# Side-chain changes in an antibody Fv directed at HPA2

The target was the bacterial histone acetyltransferase HPA2.

Target sequence: MEIKPDDLSDQRVVALLEEHIDDMYRASPPESVHTLDLSALRSSDVSFWVLWQNETPVGCVALQEHENTWAEIKSMRSSNGHRGKGIGKQLLDYVLLVAKQRNYQYLRLETGCEDFFKPAREIYRRYGFVQRSPFADYADDPNSVFMEKAINPSFGEN

Starting Fv, with VH and VL each numbered sequentially: VH: EVQLVESGGGLVQPGGSLRLSCAASGFTFSDYRMTWVRQAPGKGLEWVSYIYKSGSTTYYADSVKGRFTISRDNSKNTLYLQMNSLRAEDTAVYYCARSKGPGPFGMFDVWGQGTLVTVSS VL: DIQMTQSPSSLSASVGDRVTITCQASQDVLYFLNWYQQKPGKAPKLLIYDASFLHTGVPSRFSGSGSGTDFTFTISSLQPEDIATYYCQQGGGFPGTFGQGTKVEIK

Structure prediction before any mutation:
Amino acid sequence: MEIKPDDLSDQRVVALLEEHIDDMYRASPPESVHTLDLSALRSSDVSFWVLWQNETPVGCVALQEHENTWAEIKSMRSSNGHRGKGIGKQLLDYVLLVAKQRNYQYLRLETGCEDFFKPAREIYRRYGFVQRSPFADYADDPNSVFMEKAINPSFGEN
Amino acid sequence: EVQLVESGGGLVQPGGSLRLSCAASGFTFSDYRMTWVRQAPGKGLEWVSYIYKSGSTTYYADSVKGRFTISRDNSKNTLYLQMNSLRAEDTAVYYCARSKGPGPFGMFDVWGQGTLVTVSS
Amino acid sequence: DIQMTQSPSSLSASVGDRVTITCQASQDVLYFLNWYQQKPGKAPKLLIYDASFLHTGVPSRFSGSGSGTDFTFTISSLQPEDIATYYCQQGGGFPGTFGQGTKVEIK
Repeated sequence: MEIKPDDLSDQRVVALLEEHIDDMYRASPPESVHTLDLSALRSSDVSFWVLWQNETPVGCVALQEHENTWAEIKSMRSSNGHRGKGIGKQLLDYVLLVAKQRNYQYLRLETGCEDFFKPAREIYRRYGFVQRSPFADYADDPNSVFMEKAINPSFGEN
Repeated sequence: EVQLVESGGGLVQPGGSLRLSCAASGFTFSDYRMTWVRQAPGKGLEWVSYIYKSGSTTYYADSVKGRFTISRDNSKNTLYLQMNSLRAEDTAVYYCARSKGPGPFGMFDVWGQGTLVTVSS
Repeated sequence: DIQMTQSPSSLSASVGDRVTITCQASQDVLYFLNWYQQKPGKAPKLLIYDASFLHTGVPSRFSGSGSGTDFTFTISSLQPEDIATYYCQQGGGFPGTFGQGTKVEIK
């Protein structure tokens, strides 16, 4: 399996993302869904990668840069047929490496409190993400958990 | 049409100063990271400096750190490079470039025509 | 700084030939490797981004591949208008750095 950047022109990737968006709306109230749409994923602040098994996209992840000093993990997804096969670990390892290369101080994320999100919450905790207050434009939401991991905290200027 | 136009180049003595400008048009300037890249006569491309969208974060090549200052005025769609304590090795064509994508070293998808800076006694 | 080494530094080929240029990074840059074309007296022009994606309007005879430290740029059938210097540039580590360039000429 190999992680590659993607420009959102491949219909197999679009199908994976549409499946992800549908799952988010099934798992959370509409007002608690913060998933980036395709237009937002193409913005200049967002990096997007796909994990491929041969010609099949089996997972994806996005990073949204904030203030050039930290990034938000978005759209992290394992395909429905490939859950539990270490895809989340591979994607998160990759994103951590990117964050180090870009000198981000922090990685931050929002995820759900619902049982659907429990595997994701457990992976993030295992990687040293800790719960925190809402960041950026997020407000408190009983359906949301906000987490962060320090990457380069002493390197916070420039 | 997306355009970048540099100005402010010229002949200057060692130790002198110049201010380069880059006028942007045809896109929302404040949405993009900007970069200066230079090319000495007959030589390759050298990254010089980077500035984030708001101007809050800047980076410099070691060869210019402490002497050059990148800045931007988003209300005027203009990028600047203040060059102080100029040296002969700063002689180059200076390009402004639009950086696409996150990080200070993304791809440079739009370039200006360049402005020549000559540092000579 | 991440050093970018291009090979060869120059080449001559005939119209229609396959041309290959390599770029080696001193550290892992993942897929963050871009290729630029610079014709004499002109500004550089982006051809390929993130190792393998063609920039808008770039002819399909140009291609790129690789990841990590080793990257390849190919012109499948050299045309007269491809006389230029080609640069790789990494965007994976601070500071962004260019290779020394490869000058391509027609025999």

All structures and binding outcomes described here were predicted by computation, and none was measured in an experiment.

## Trial 1

VH T57S with VL V29I+Y31E+F53L was predicted to stabilize the complex relative to the starting design, and this variant became the incumbent. VL Tyr31 had hydrogen-bonded to target Glu2 and lain against Lys4 and Pro5. Glutamate kept the Pro5 contact and hydrogen-bonded to target Trp49 and Tyr94, both suitable donors for a carboxylate.

VH Ser57 turned a packing contact with target Asn68 into a hydrogen bond. VL Leu53 still covered target Pro5 and Asp6 but no longer Asp7, while VL residue 29 stayed peripheral. Other contacts shifted too, so no single change could take the credit.

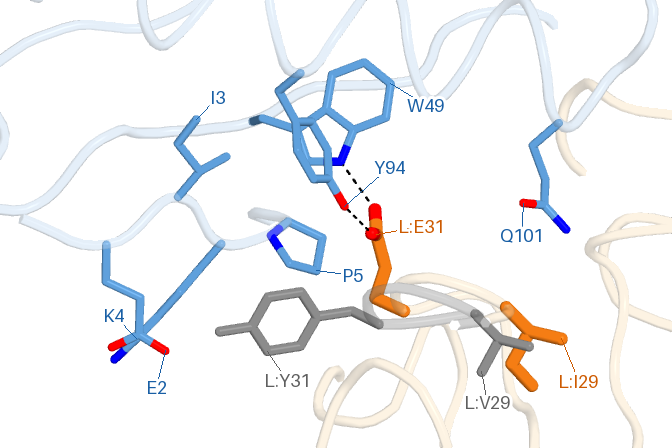
VL Y31E+V29I is shown with old side chains in gray, new ones in orange, and target residues including Glu2, Trp49, Tyr94 and Gln101 in blue. Throughout, dashed lines are the polar contacts of just the one model drawn; the discussion ignores those that don't recur across predictions.

## Trial 2

VL I29L+L30I+D50F+L54A gave a far poorer predicted binder and was discarded. In the incumbent, VL Leu30 rested on the target helix at Leu97, Val98 and Gln101, VL Asp50 met target Pro5, and the other two residues were marginal. The variant could not be placed reliably on the target, so its contacts offered no explanation.

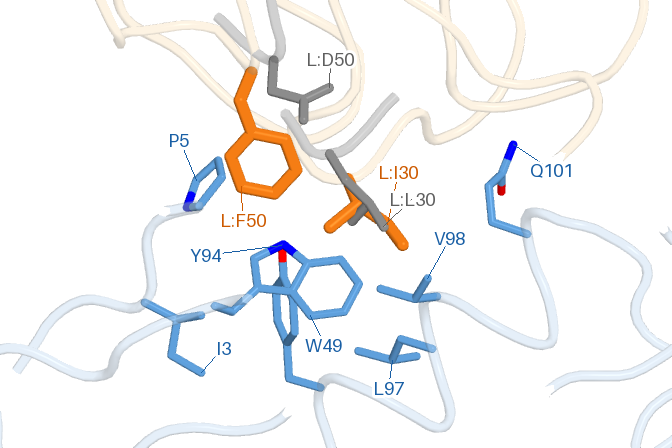
VL L30I+D50F is shown with target Pro5, Leu97, Val98 and Gln101.

## Trial 3

VH M107A with VL F94A was expected to help, and both changes were carried forward. Neither position held a persistent target contact before or after. Elsewhere, VH Arg33 and Tyr52 regained hydrogen bonds to the target backbone at Ser44 and Glu67, respectively, while VH Lys100 and Gly101 lost contacts with Ser44. Trimming the bulky side chains may have let the loops settle differently.

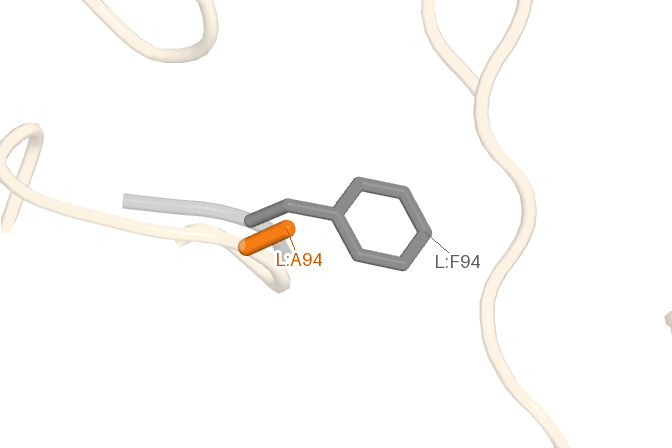
VL F94A is shown, with no target residue near enough to draw.

## Trial 4

VL E31Y+S52L was superior by the score and became the incumbent. The restored VL Tyr31 gave up glutamate's hydrogen bonds but bonded to the backbone of target Ile3 and spread across Ile3, Lys4, Pro5 and Tyr94. VL Leu52 packed against target Lys4 and Pro5, where serine had only grazed the proline. Better coverage of the proline ring and lysine methylenes was a plausible reason, although the pairing left open whether tyrosine itself surpassed glutamate.

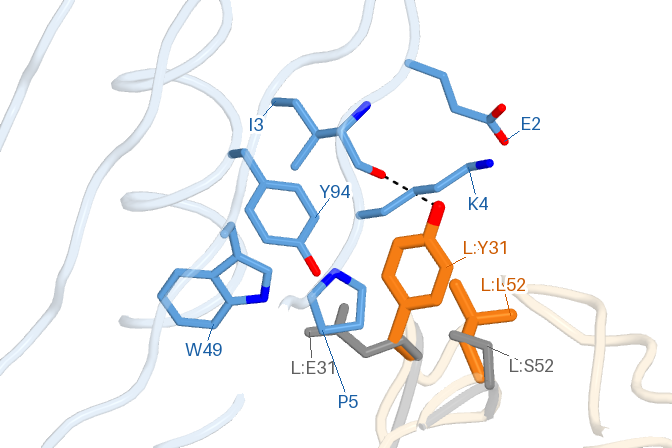
VL E31Y+S52L is shown with target Ile3, Lys4, Pro5 and Tyr94.

## Trial 5

VL Y31L+D50Q was predicted to destabilize the complex and was not kept. VL Leu31 only skimmed the surface that tyrosine had covered and lost the bond to target Ile3. VL Gln50 met target Pro5 as aspartate had, which made removal of the broad aromatic ring the likelier cause.

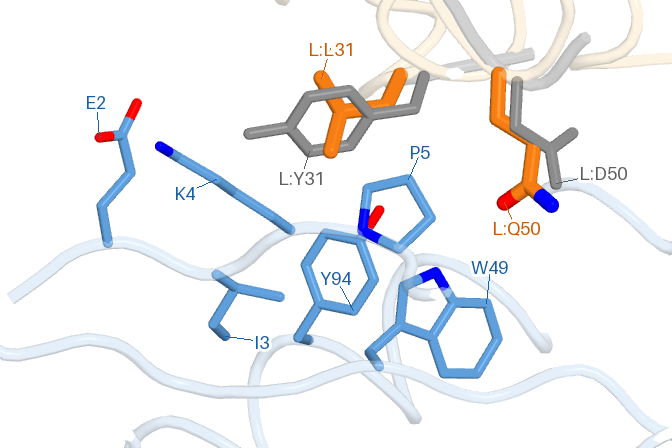
VL Y31L+D50Q appears beside target Ile3, Lys4, Pro5 and Tyr94.

## Trial 6

VH Y32I+R33Q+Y59H with VL F32Y was expected to hurt greatly, and the incumbent stayed. VH Arg33 had formed salt bridges with target Asp45 and Glu65 and a hydrogen bond to the Ser44 backbone. Neutral glutamine kept none of these.

VH Ile32 drew away from target Ser44, and VH His59 scarcely reached target Asn68. VL Tyr32 gained a hydrogen bond to target Arg102 but lost the packing on Val98. The missing positive charge was a likely contributor, though it was not tested alone.

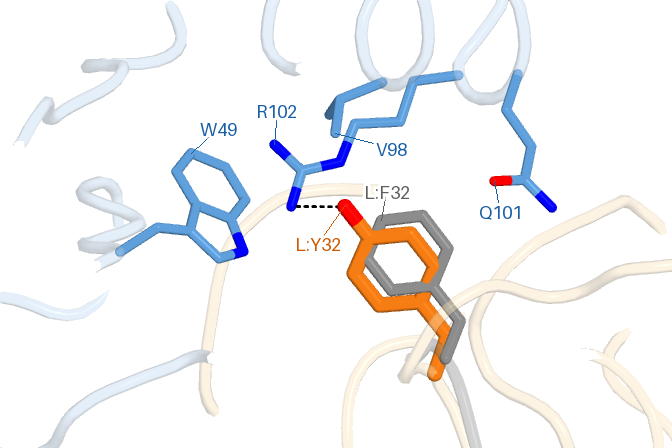
VL F32Y is shown with target Val98, Gln101 and Arg102.

## Trial 7

VH S57G+P102S was far inferior by the score and was rejected. VH Pro102 had nestled against target Ser44, Asp45, Val46 and Glu65, whereas serine hydrogen-bonded to target Ser47 and Arg102. VH Gly57 lost the bond to target Asn68, and VH Arg33 lost its salt bridge to target Asp45. The new polar contacts apparently could not repay these losses.

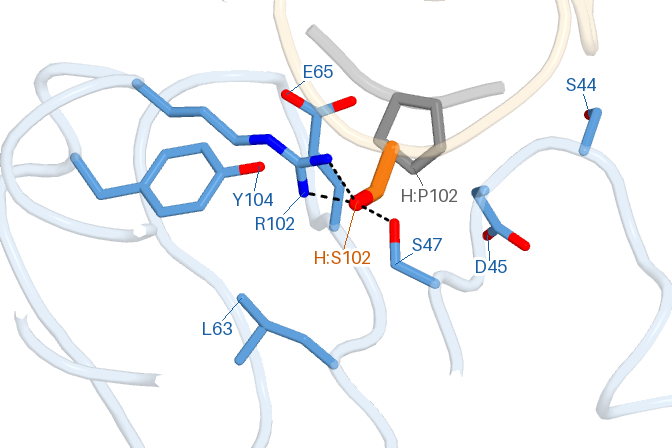
VH P102S is shown among target Ser44, Asp45, Ser47, Glu65 and Arg102.

## Trial 8

VH Y59L with VL G92A left predicted binding about the same, so the incumbent remained. VH residue 59 made no lasting target contact in either form. VL Ala92 exchanged glycine's backbone hydrogen bond to target Gln101 for packing on the same residue, seemingly an even trade.

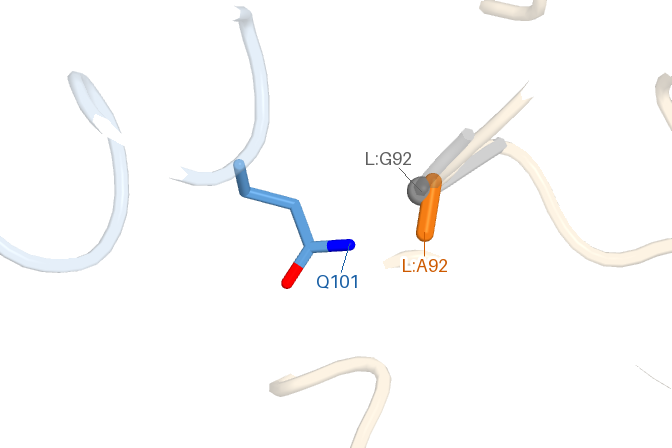
VL G92A appears beside target Gln101.

## Trial 9

VH Y59E+K100N was expected neither to help nor to hurt and was not adopted. VH Glu59 stayed clear of the target, and VH Asn100, like lysine, only brushed target Ser44. VH Gly101 gained a backbone hydrogen bond to Ser44 as VH Arg33 lost its own, and VL Gly92 released target Gln101. Charge at the two changed positions seemed to matter little.

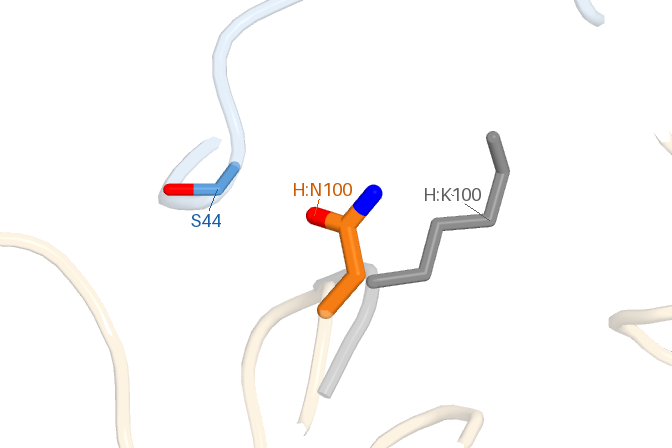
VH K100N appears beside target Ser44.

## Trial 10

VH K100Q with VL L53F made a poorer predicted binder and was set aside. VL Phe53 extended leucine's contacts with target Pro5 and Asp6 to Asp7. VH Gln100 remained marginal, yet VH Asp31, Tyr32 and Arg33 all lost contacts with target Ser44. A larger ring may have suited the acidic loop poorly, but its effect could not be separated from the loosening at Ser44.

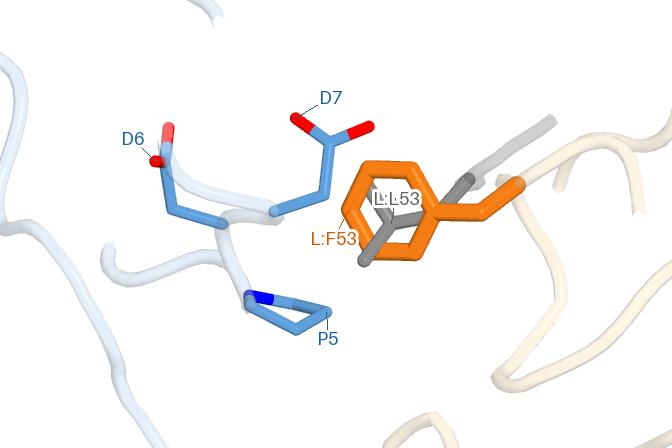
VL L53F is shown with target Pro5, Asp6 and Asp7.

## Trial 11

VH P102G with VL L53Y was predicted to destabilize the complex severely and was dropped. VH Gly102 replaced proline's packing with a backbone hydrogen bond to target Ser47, and VH Arg33 again lost its salt bridge to target Asp45. VL Tyr53 reached target Asp7 and bonded to the Pro5 backbone. Together with trial 7, this suggested that small residues could not replace the nonpolar bulk of the proline ring.

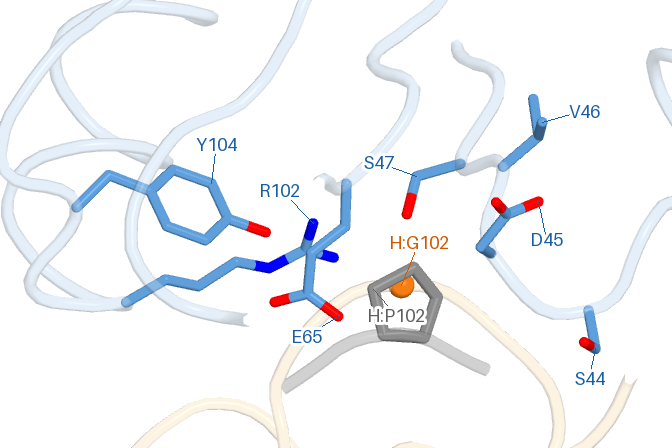
VH P102G is shown among target Ser44, Asp45, Val46, Ser47 and Glu65.

## Trial 12

VH Y32N with VL Y31F was about level by the score, and the incumbent held. VL Phe31 lost the hydrogen bond to target Ile3 but preserved tyrosine's packing, which implied that the ring mattered more than the hydroxyl. VH Asn32 gave up the contact with target Ser44 at no evident net cost.

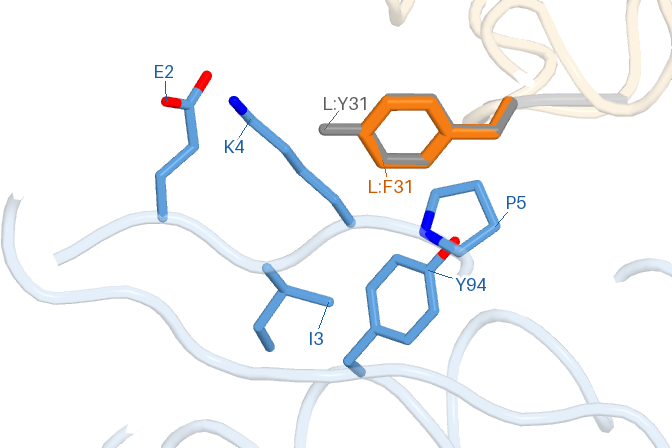
VL Y31F is shown with target Ile3, Lys4, Pro5 and Tyr94.

## Trial 13

VH Y52D with VL D28Y was expected to hurt and was not retained. VH Tyr52 had lain across target Glu67 and Asn68 and hydrogen-bonded to their backbone. Aspartate kept only the packing on Asn68 and probably brought unwelcome negative charge to an acidic region. VH Arg33 also lost its salt bridge to target Asp45, while VL residue 28 stayed at the fringe near target Gln101.

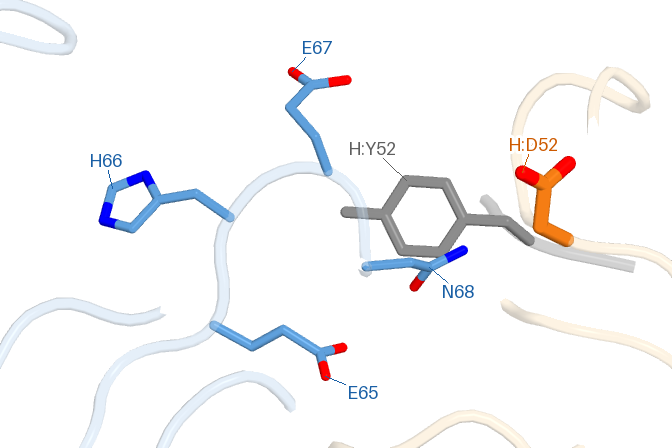
VH Y52D is shown with target Glu65, His66, Glu67 and Asn68.

## Trial 14

VH Y50R with VL F32L was inferior by the score, leaving the incumbent in place. VH Arg50 lost tyrosine's hydrogen bond to target Asn68 and found no steady partner. VL Phe32 had spanned target Val98, Gln101 and Arg102, but leucine reached only Gln101. Either loss could have accounted for the decline.

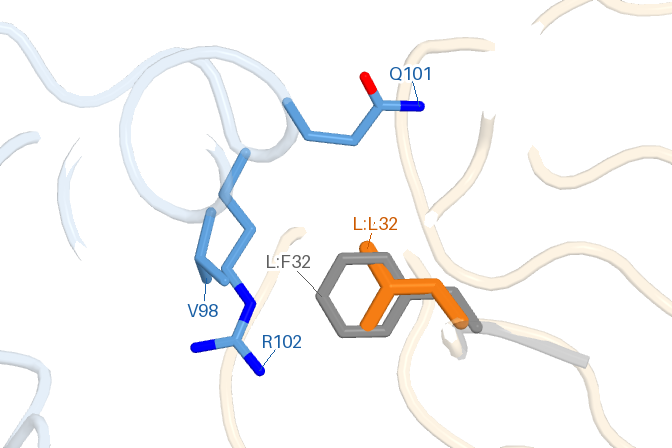
VL F32L appears beside target Val98, Gln101 and Arg102.

## Trial 15

VH G101L+P102N yielded a poorer predicted binder and was rejected. VH Asn102 left proline's site and made only glancing contact with target Arg102. VH Leu101, unlike the glycine before it, packed on target Asp45, Val46, Glu65 and Arg102 and formed a backbone hydrogen bond with Ser44. By filling much of the vacated site, it may have made the penalty milder than in the other proline replacements.

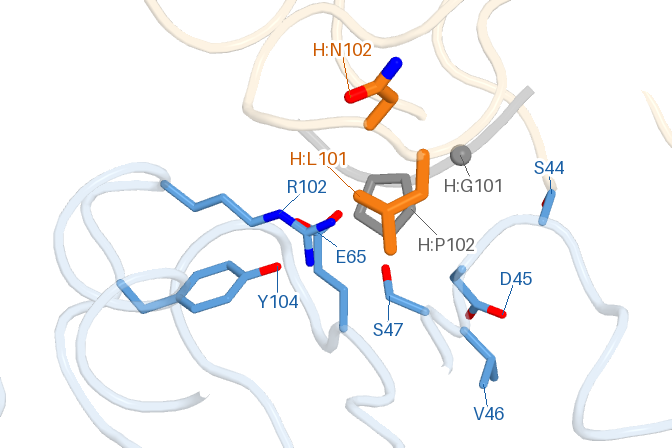
VH G101L+P102N is shown with target Ser44, Asp45, Val46, Glu65 and Arg102, the old binder overlaid on the new pose.

## Trial 16

VH R33F+S57G was predicted to destabilize the complex and was not kept. VH Phe33 could not form arginine's salt bridges and hardly met target Glu65. VH Gly57 again lost the bond to target Asn68, and VH Tyr52 lost its bond to the backbone of target Glu67. Aromatic bulk appeared to be no substitute for positive charge.

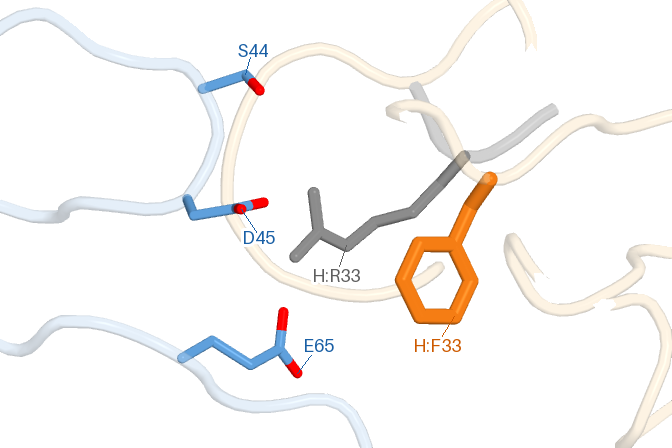
VH R33F is shown with target Ser44, Asp45 and Glu65.

## The final design and what the target favored

The best design emerged from trial 4 and was a far better predicted binder than the start, with a confidently modelled interface. It carried VH T57S+M107A and VL V29I+S52L+F53L+F94A.

Final sequences: VH: EVQLVESGGGLVQPGGSLRLSCAASGFTFSDYRMTWVRQAPGKGLEWVSYIYKSGSSTYYADSVKGRFTISRDNSKNTLYLQMNSLRAEDTAVYYCARSKGPGPFGAFDVWGQGTLVTVSS VL: DIQMTQSPSSLSASVGDRVTITCQASQDILYFLNWYQQKPGKAPKLLIYDALLLHTGVPSRFSGSGSGTDFTFTISSLQPEDIATYYCQQGGGAPGTFGQGTKVEIK

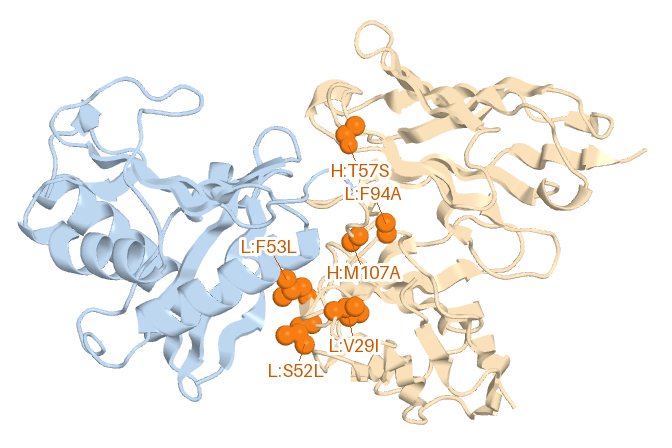
The whole final complex is shown with the target in pale blue, the binder in pale orange, and side chains that differ from the start as orange spheres.

Because changes always came in groups, the preferences at single positions were inferred. In VH, the predictions favored a positive Arg33 between target Asp45 and Glu65, with the compact, nonpolar Pro102 packed alongside. Around target Glu67 and Asn68, they favored the aromatic VH Tyr52, supported by hydrogen bonds from VH Tyr50 and Ser57.

In VL, they favored an aromatic ring at position 31 and leucines at 52 and 53 around target Pro5, with VL Leu30 and Phe32 on the helix bearing target Val98. Away from direct contact, alanines at VH 107 and VL 94 were favored together, and VH 59 tolerated both leucine and glutamate.

The predictions disfavored designs that neutralized VH Arg33, replaced VH Pro102 with glycine or a polar residue, or made VH 52 acidic. They also disfavored those with leucine at VL 31 or 32, or an aromatic ring at VL 53. New hydrogen bonds did not rescue designs that had lost the central packing or salt bridges.